# Mutating a nanobody against a Peronospora matthiolae gag domain protein

The target was a retrotransposon gag domain-containing protein from Peronospora matthiolae, possibly just one domain of it: MHSRRPETLKIDISKYRGVEEDSLLRWFVELDDAMRARRIDDGNMQVAFAQSNLAGRAKTWALRLKLHDPYAFGSLEVFKSRLRQTFQPPRAEFRARTELLKLKQGKRDVHA

The starting binder was a 124-residue nanobody (VHH): QVQLVESGGGLVQTGDSLRLSCAASGRTFSIDAMGWFRQAPGKERELVAAINVFNLATYYADFAKGRFTISRDNAKNMLYLRMSSLKPEDTAVYYCAAYPFPGLGYTEENVAYWGQGTQVTVSS

This is the structural model for those sequences.
């Protein structure tokens, strides 16, 4: 019996650890691209996928918050908003985006 | 589970500076933001300042802006409040407060742990 599940393109995504070296904005771009490639379009599945790609203190924070409020991540948009409020340094999101747009040459891996 | 111990209060004169400290111990991994409240005699306890443990973003009540600085030493689990240009109306008991989550607002209702308070008295 053939599976009805569509073929999915696997795209590697960096784990978001919640440390200064990780760019939250770049991780959101990777997350969205990965969900599109894997055809994850159900809201609950999107949140589950996003949460599974947290690591380190970001993972611990997310588990603690969900234990406190099981509906803490009611949508992908809320999930992203809570991550920004918790981990995005003041002005760093804007600065990091500006520097990414200006870079034309290879630097160290932007995912590191 | 988390214990908060304030220090650094005392009697000072108008115009002086003072630094309050708060040492956190116990299950501190459950604390993702910290703040200072104050309560003057006959008044409600009010937020002075707060800081996010992860990104160090700060929040200040309007009366504190420009005169008070909140900071945190993450390695030592120490919270500080540097108060400068002190006035008699800054006389209050100052409380260290700890929040489990920074994104839920810095209201008194969201505080999970309180310190015992330290008295600051500013004379004329």
């Amino acid at each position: 019996m053939h599976s009805r599940r569509p073929e999915t393109l696997k795209i590697d995504i960096s784990k978001y650890r919640g440390v200064e070296e990780d760019s939250l904005l770049r991780w959101f771009v990777e997350l969205d691209d990965a969900m599109r490639a894997r055809r994850i379009d159900d809201g609950n599945m999107q949140v589950a996928f996003a949460q599974s790609n947290l690591a380190g203190r970001a993972k611990t924070w997310a588990l603690r918050l969900k234990l406190h409020d099981p509906y803490a991540f009611g949508s992908l948009e809320v999930f992203k908003s809570r991550l920004r409020q918790t981990f995005q340094p003041p002005r760093a999101e804007f600065r990091a985006r500006t520097e990414l747009l200006k870079l034309k040459q290879g630097k160290r891996d932007v995912h590191a | 589970q988390v214990q908060l111990v304030e220090s650094g209060g005392g009697l000072v004169q108008t115009g002086d500076s003072l630094r309050l400290s708060c040492a956190a111990s116990g299950r501190t991994f459950s604390i993702d933001a910290m703040g200072w409240f104050r309560q003057a005699p006959g008044k409600e306890r009010e937020l002075v300042a707060a800081i996010n443990v992860f990104n160090l973003a700060t929040y200040y009540a309007d009366f504190a802006k420009g005169r008070f600085t909140i900071s945190r030493d993450n390695a030592k689990n120490m919270l500080y409040l540097r108060m400068s240009s002190l006035k008699p109306e800054d006389t209050a008991v100052y409380y260290c407060a700890a929040y489990p989550f920074p994104g839920l607002g810095y209201t008194e209702e969201n505080v999970a742990y309180w310190g015992q308070g330290t008295q600051v008295t500013v004379s004329s």

Numbering is sequential along each chain, with no antibody scheme applied. The site combined helical target residues, including R57, W61, R64, L65, H68 and Q85 through F87, with the loop from Q88 to P90. All three binder CDRs reached it. The structures and binding effects here were all computed, never measured.

Each mutant was built on and compared with the best design so far, called the reference. Mutated positions always belong to the binder.

## N to I at position 55, P to Q at position 100

Following these two mutations, the binder was predicted to bind far more weakly. In CDR2, N55 had rested against target F87 and Q88 and hydrogen-bonded to the Q88 backbone, which isoleucine's side chain cannot do. In CDR3, the P100 backbone had bonded to target R64. The mutant had no reliable placement, and neither mutation could be blamed individually.

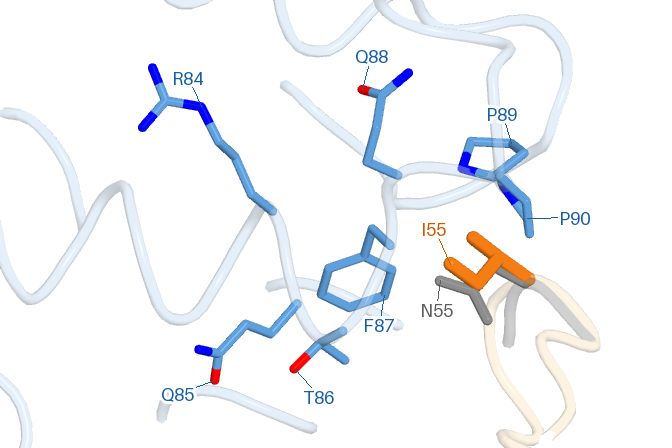
N to I at position 55, overlaid on the reference pose near target R84 through P90, with the old side chain gray, the new one orange and target residues blue. Dashes in these pictures mark polar contacts in a single prediction; the text follows the consensus of the predictions, so the two can differ.

## D to Y at position 32

With tyrosine at this CDR1 position, modelled binding dropped sharply. Binder D32 had formed a salt bridge with target R64, and the mutant found no convincing pose. Tyrosine is neutral and much larger, so lost charge pairing was a likely cause, perhaps alongside crowding.

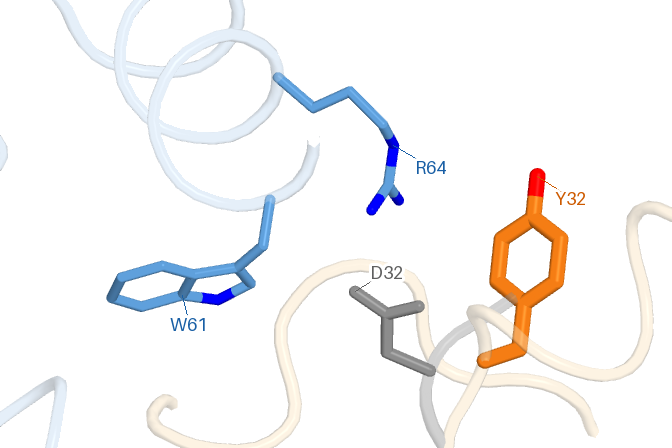
D to Y at position 32, overlaid on the reference pose beside target W61 and R64.

## N to G at position 52, P to R at position 100

This double mutant's affinity probably sank far below the reference, and its docking was uncertain. Glycine removed the CDR2 side chain that had hydrogen-bonded to the backbone of target Q85 and T86. Arginine put positive charge where the binder backbone had met target R64. Either could have hurt.

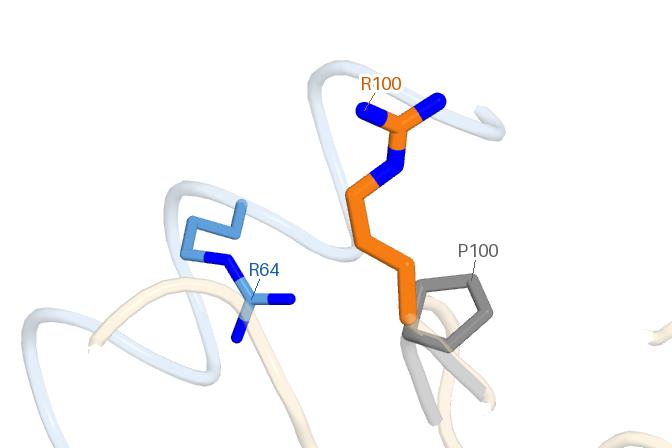
P to R at position 100, overlaid on the reference pose beside target R64.

## F to Q at position 101

On this prediction, glutamine would make binding much weaker. The F101 ring in CDR3 had lain against target R64, L65 and H68, while the mutant could not be placed with confidence. A flexible, polar side chain was presumably a poor substitute for a flat hydrophobic face.

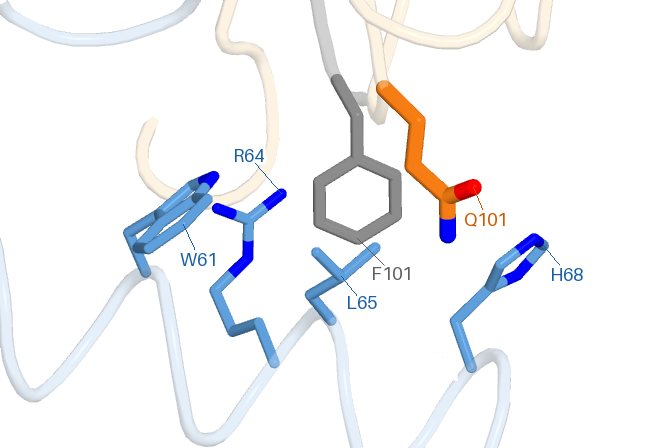
F to Q at position 101, overlaid on the reference pose among target W61, R64, L65 and H68.

## P to F at position 102, G to A at position 103

My read on this pair was a probable large loss in affinity. Binder P102 had only grazed target T86, and G103 had brushed R82 and Q85. Such faint contacts did not explain why no dependable pose emerged, though replacing proline and glycine together may have reshaped CDR3.

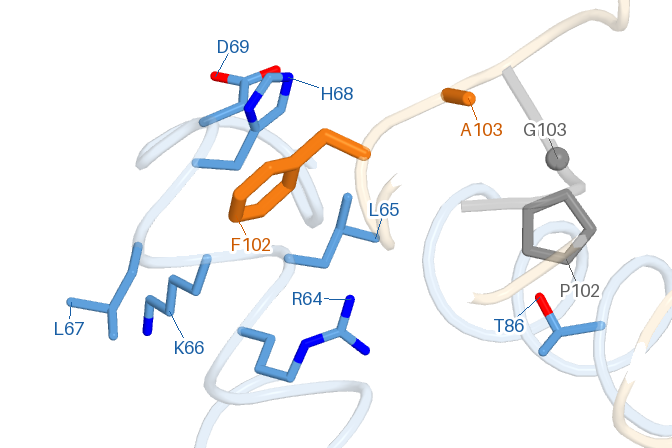
P to F at position 102 and G to A at position 103, overlaid on the reference pose near target R64 through D69 and T86.

## F to Y at position 101

Following the switch to tyrosine, the modelled complex was less stable. The new ring still met target R64, L65 and H68, so the contacts alone gave no explanation. Taken with the glutamine result, this suggested that the patch disfavored added polarity, even one hydroxyl.

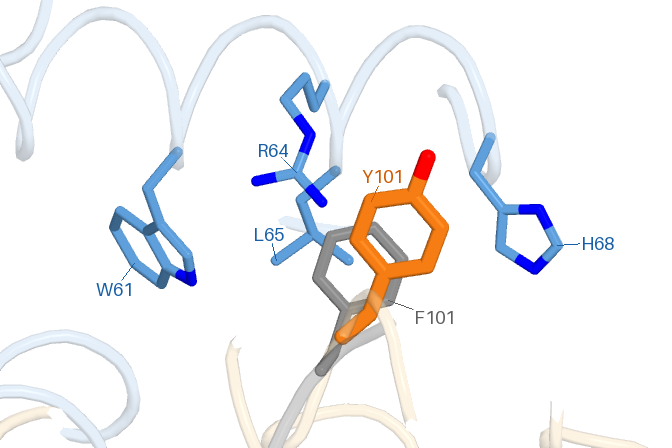
F to Y at position 101, with target W61, R64, L65 and H68.

## N to S at position 55

With serine here, the binder was expected to bind much more weakly, and its position on the target became unclear. Serine can form hydrogen bonds but is shorter than asparagine. It may have been unable to reach the target Q88 backbone or cover F87 as N55 had.

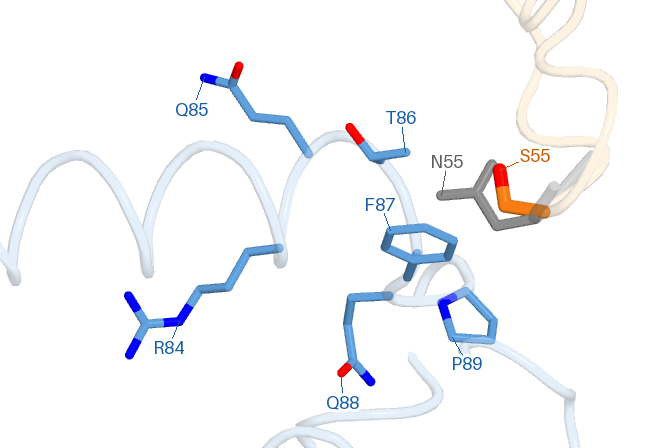
N to S at position 55, overlaid on the reference pose along target R84 through P89.

## A to Y at position 57

When tyrosine went in, binding fell steeply, per the model. The methyl group of A57 in CDR2 had sat against target P90, and no trustworthy arrangement emerged for the mutant. Aromatic rings often stack well on proline, but this spot may have lacked the room.

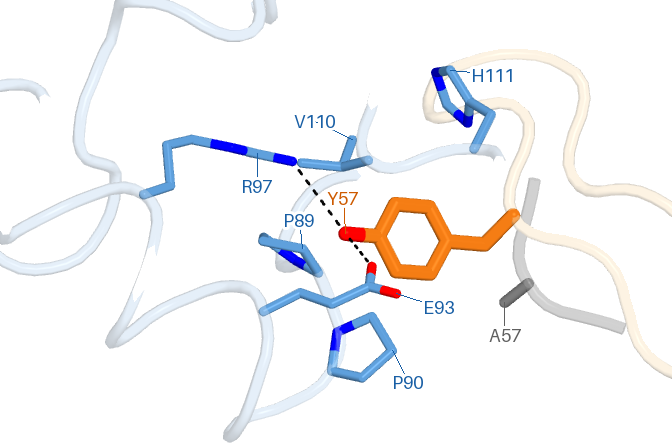
A to Y at position 57, with target P89, P90, E93, R97, V110 and H111.

## G to S at position 103

The serine mutant's affinity probably fell below the reference. Binder S103 pressed against target R82 and Q85, which glycine had hardly reached, and the binder shifted its pose. Extra contact was therefore no guarantee of a gain. Perhaps a small polar group offered too little to pay for the rearrangement.

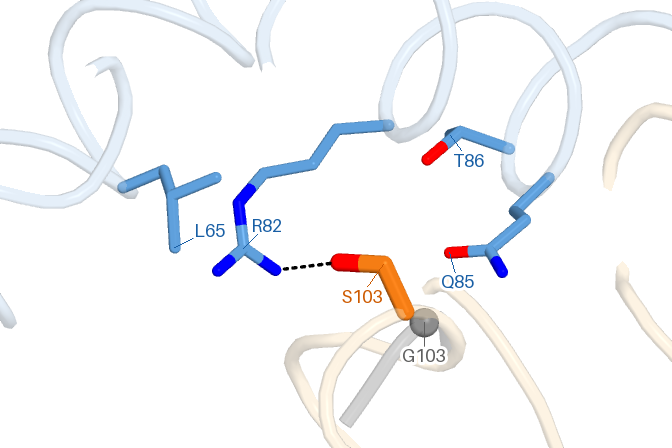
G to S at position 103, with target L65, R82, Q85 and T86.

## F to W at position 54

By this calculation, tryptophan would weaken binding. F54 in CDR2 had nestled among target R57, W61, T86 and F87, whereas the mutant's placement was doubtful. Tryptophan kept the aromatic character, so its larger shape seemed the likelier problem.

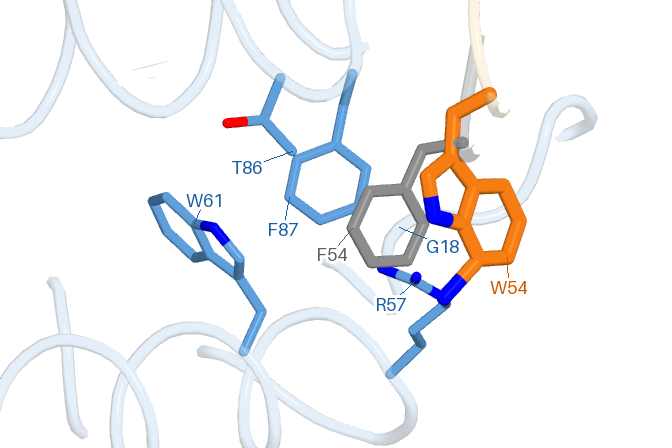
F to W at position 54, with target G18, R57, W61, T86 and F87.

## F to R at position 54, N to E at position 55

My reading of these two was probably a major loss in affinity, with no credible pose. Arginine brought a charge to the partly aromatic patch that had held F54, near target R57. Glutamate, unlike N55, could not donate a side-chain hydrogen bond to the target backbone. Their effects could not be separated.

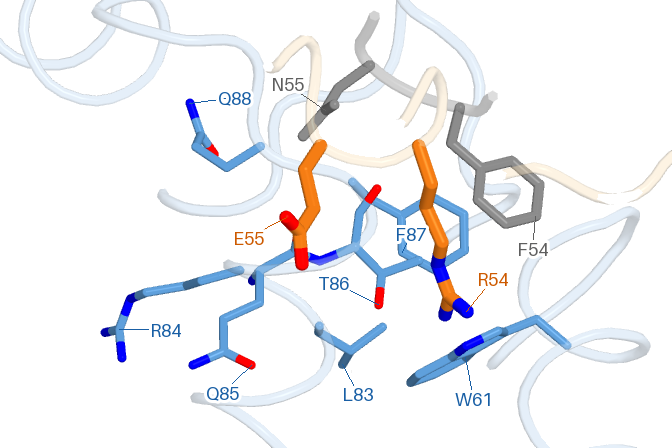
F to R at position 54 and N to E at position 55, overlaid on the reference pose near target W61 and L83 through Q88.

## A to F at position 57, P to H at position 100

After these mutations, the computed complex was far less stable and its geometry unreliable. Phenylalanine, like tyrosine earlier, may have crowded target P90. Histidine removed proline's constraint on the stretch of binder backbone that had bonded to target R64, a second possible cause.

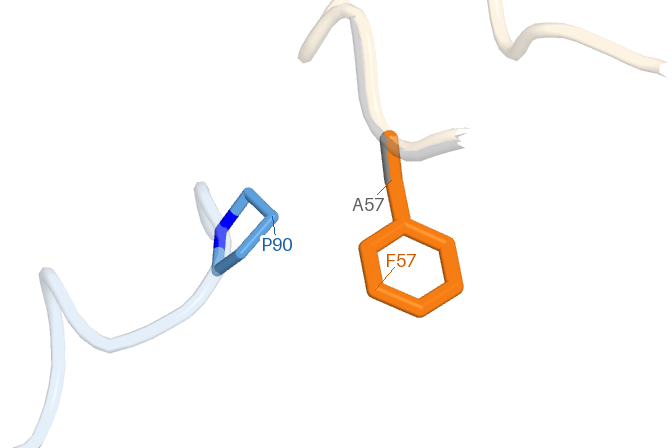
A to F at position 57, overlaid on the reference pose beside target P90.

## F to I at position 54, P to F at position 100

With this pair, the binder was predicted to hold the target more weakly, in no well-defined orientation. Isoleucine stayed hydrophobic but lacked the ring that had met target W61 and F87. Phenylalanine added bulk at the backbone contact with target R64. Position 100 had again changed alongside another residue, leaving its own role unresolved.

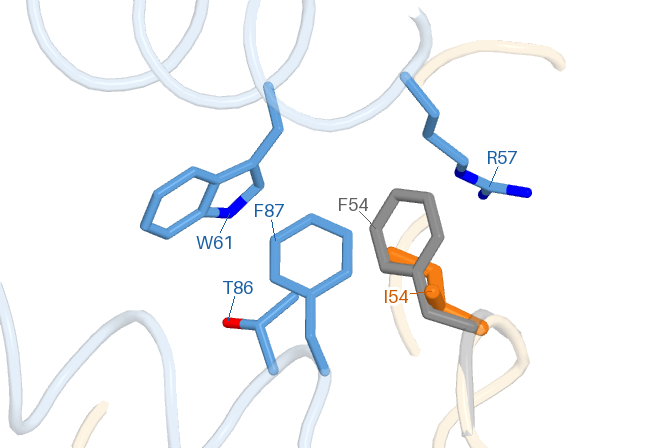
F to I at position 54, with target R57, W61, T86 and F87.

## N to H at position 55

On trying histidine, modelled binding declined. The binder shifted, with H55 still against target F87 and Q88, now also touching P89 and making a backbone hydrogen bond to R97. The bond to the target Q88 backbone was gone, and the new contacts apparently did not compensate.

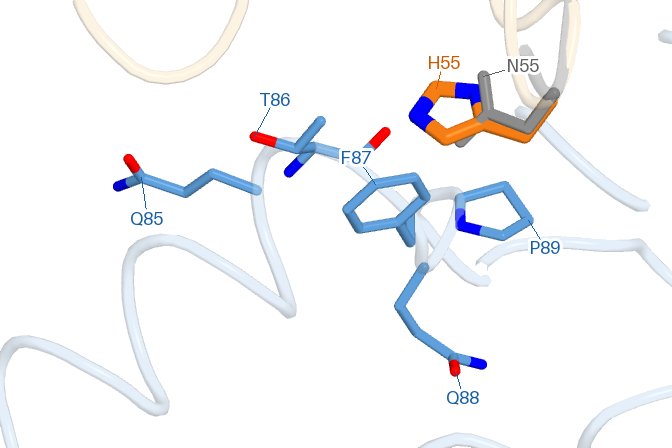
N to H at position 55, with the old binder overlaid on the new pose near target Q85 through P89.

## F to L at position 54, L to E at position 104

This mutant's affinity probably ended up far below the reference, and its binding mode was unresolved. Leucine gave up the ring that had faced target W61 and F87. Binder L104 in CDR3 had only skimmed target H68 and R82. Glutamate might in principle pair with those, but any benefit was invisible in this combination.

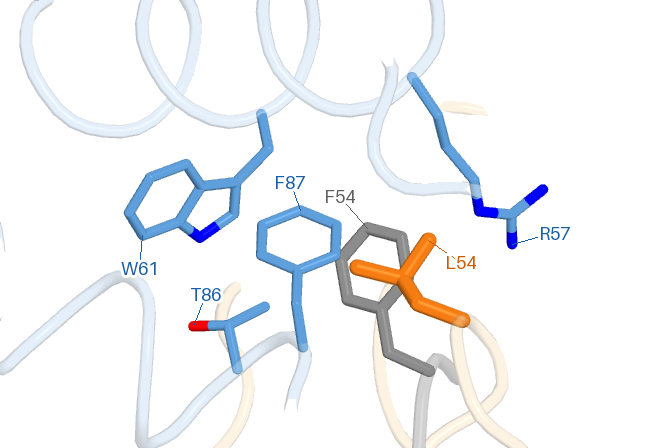
F to L at position 54, with target R57, W61, T86 and F87.

## F to N at position 54

According to the prediction, asparagine would make binding much weaker. The contacts F54 had made with target R57, W61, T86 and F87 gave way to an uncertain pose. With both a smaller polar residue and a larger aromatic one faring worse alone, the patch seemed to select for shape as well as hydrophobicity.

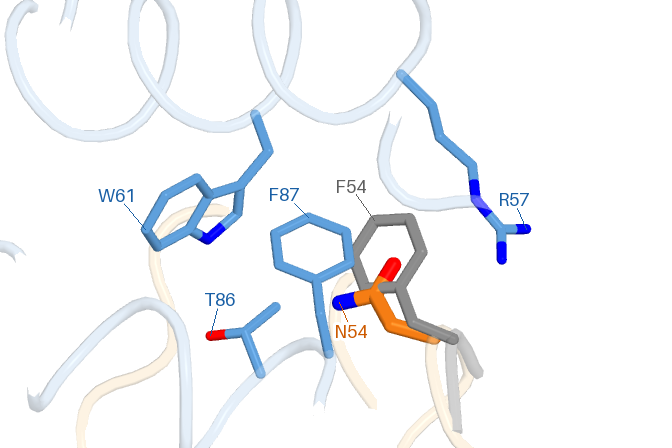
F to N at position 54, overlaid on the reference pose among target R57, W61, T86 and F87.

## S to L at position 30

My read on leucine here was a probable gain in affinity. This CDR1 position hydrogen-bonded to target R64 through its own backbone both before and after, so the contacts did not explain the improvement. Leucine may have favored a suitable loop shape. The mutation was kept, and this mutant became the reference.

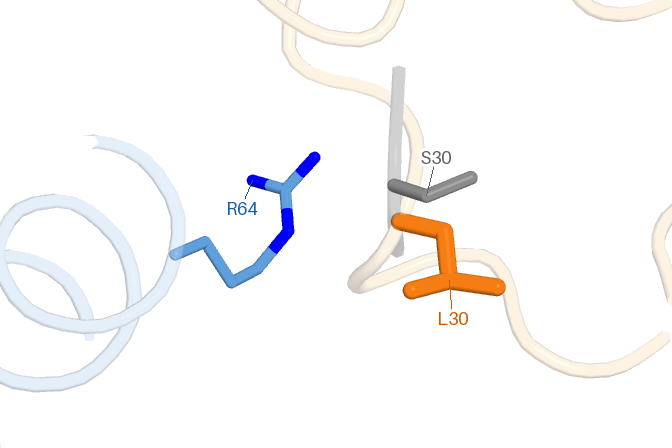
S to L at position 30, beside target R64.

## F to V at position 29

Following this mutation, the complex was predicted to be about as stable as the reference. Binder F29 had just brushed target R64, and valine lightly touched T60 and R64. The ring evidently contributed little at this edge of the site. The reference kept F29.

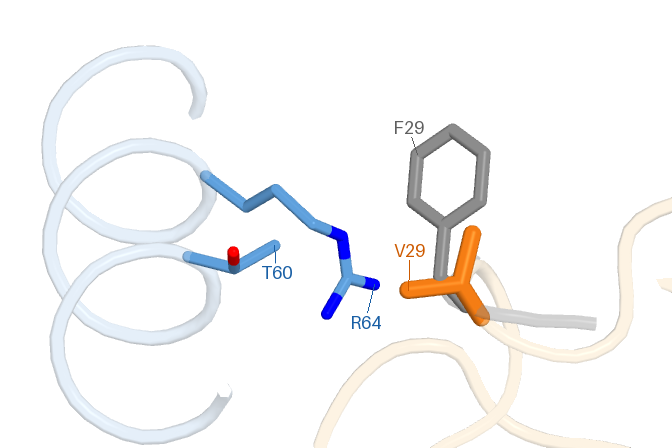
F to V at position 29, with target T60 and R64.

## A to S at position 57, G to L at position 103

With these two mutations, the binder was predicted to bind more strongly, and both were carried forward. Binder S57 stayed against target P90. L103 lay along target R82 and Q85, where glycine had only grazed Q85, and binder N55 gained contact with target T86.

Leucine could plausibly cover the aliphatic parts of those long target side chains better than serine had at position 103. Neither mutation was tested alone, however, so the credit belonged to the pair.

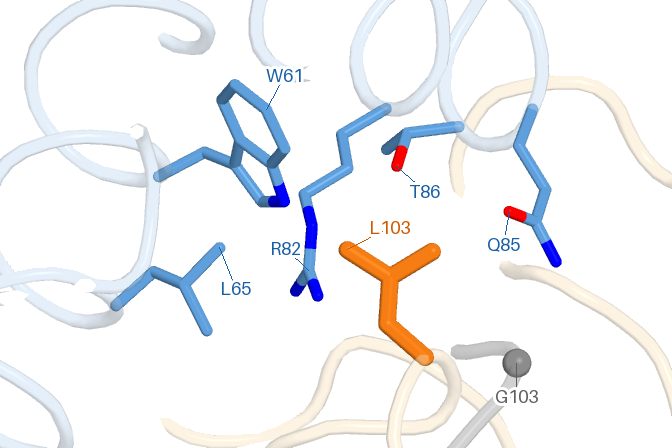
G to L at position 103, with target W61, L65, R82, Q85 and T86.

## What this target wants from a binder

The best design carried S to L at position 30, A to S at position 57 and G to L at position 103. It had a confidently modelled interface and far better predicted binding than the start.

Its sequence was: QVQLVESGGGLVQTGDSLRLSCAASGRTFLIDAMGWFRQAPGKERELVAAINVFNLSTYYADFAKGRFTISRDNAKNMLYLRMSSLKPEDTAVYYCAAYPFPLLGYTEENVAYWGQGTQVTVSS

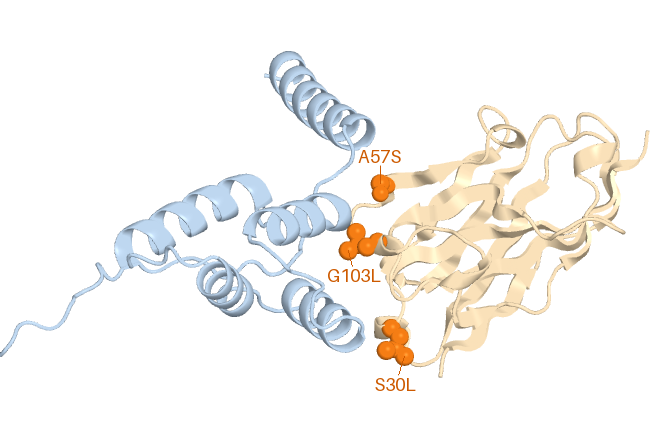
The whole final complex, with the target pale blue, the binder pale orange and side chains that differ from the start as orange spheres.

The predictions favored phenylalanine at two binder positions: 54, against target R57, W61, T86 and F87, and 101, against target R64, L65 and H68. They also favored a polar network around target R64, with a salt bridge from binder D32 and backbone hydrogen bonds from L30 and P100. In CDR2, binder N52 bonded to the target T86 backbone, and N55 to the backbone of Q85, T86 and Q88. The case for keeping N52 and P100 was less direct, since neither was mutated alone.

The modelled gains came beside that core, from leucine at binder position 30 and from a small serine at 57 combined with leucine at 103. The predictions argued against aromatic bulk at 57, tyrosine in place of the acid at 32, serine at 103, and trading N55 or either anchoring phenylalanine even for a close chemical relative.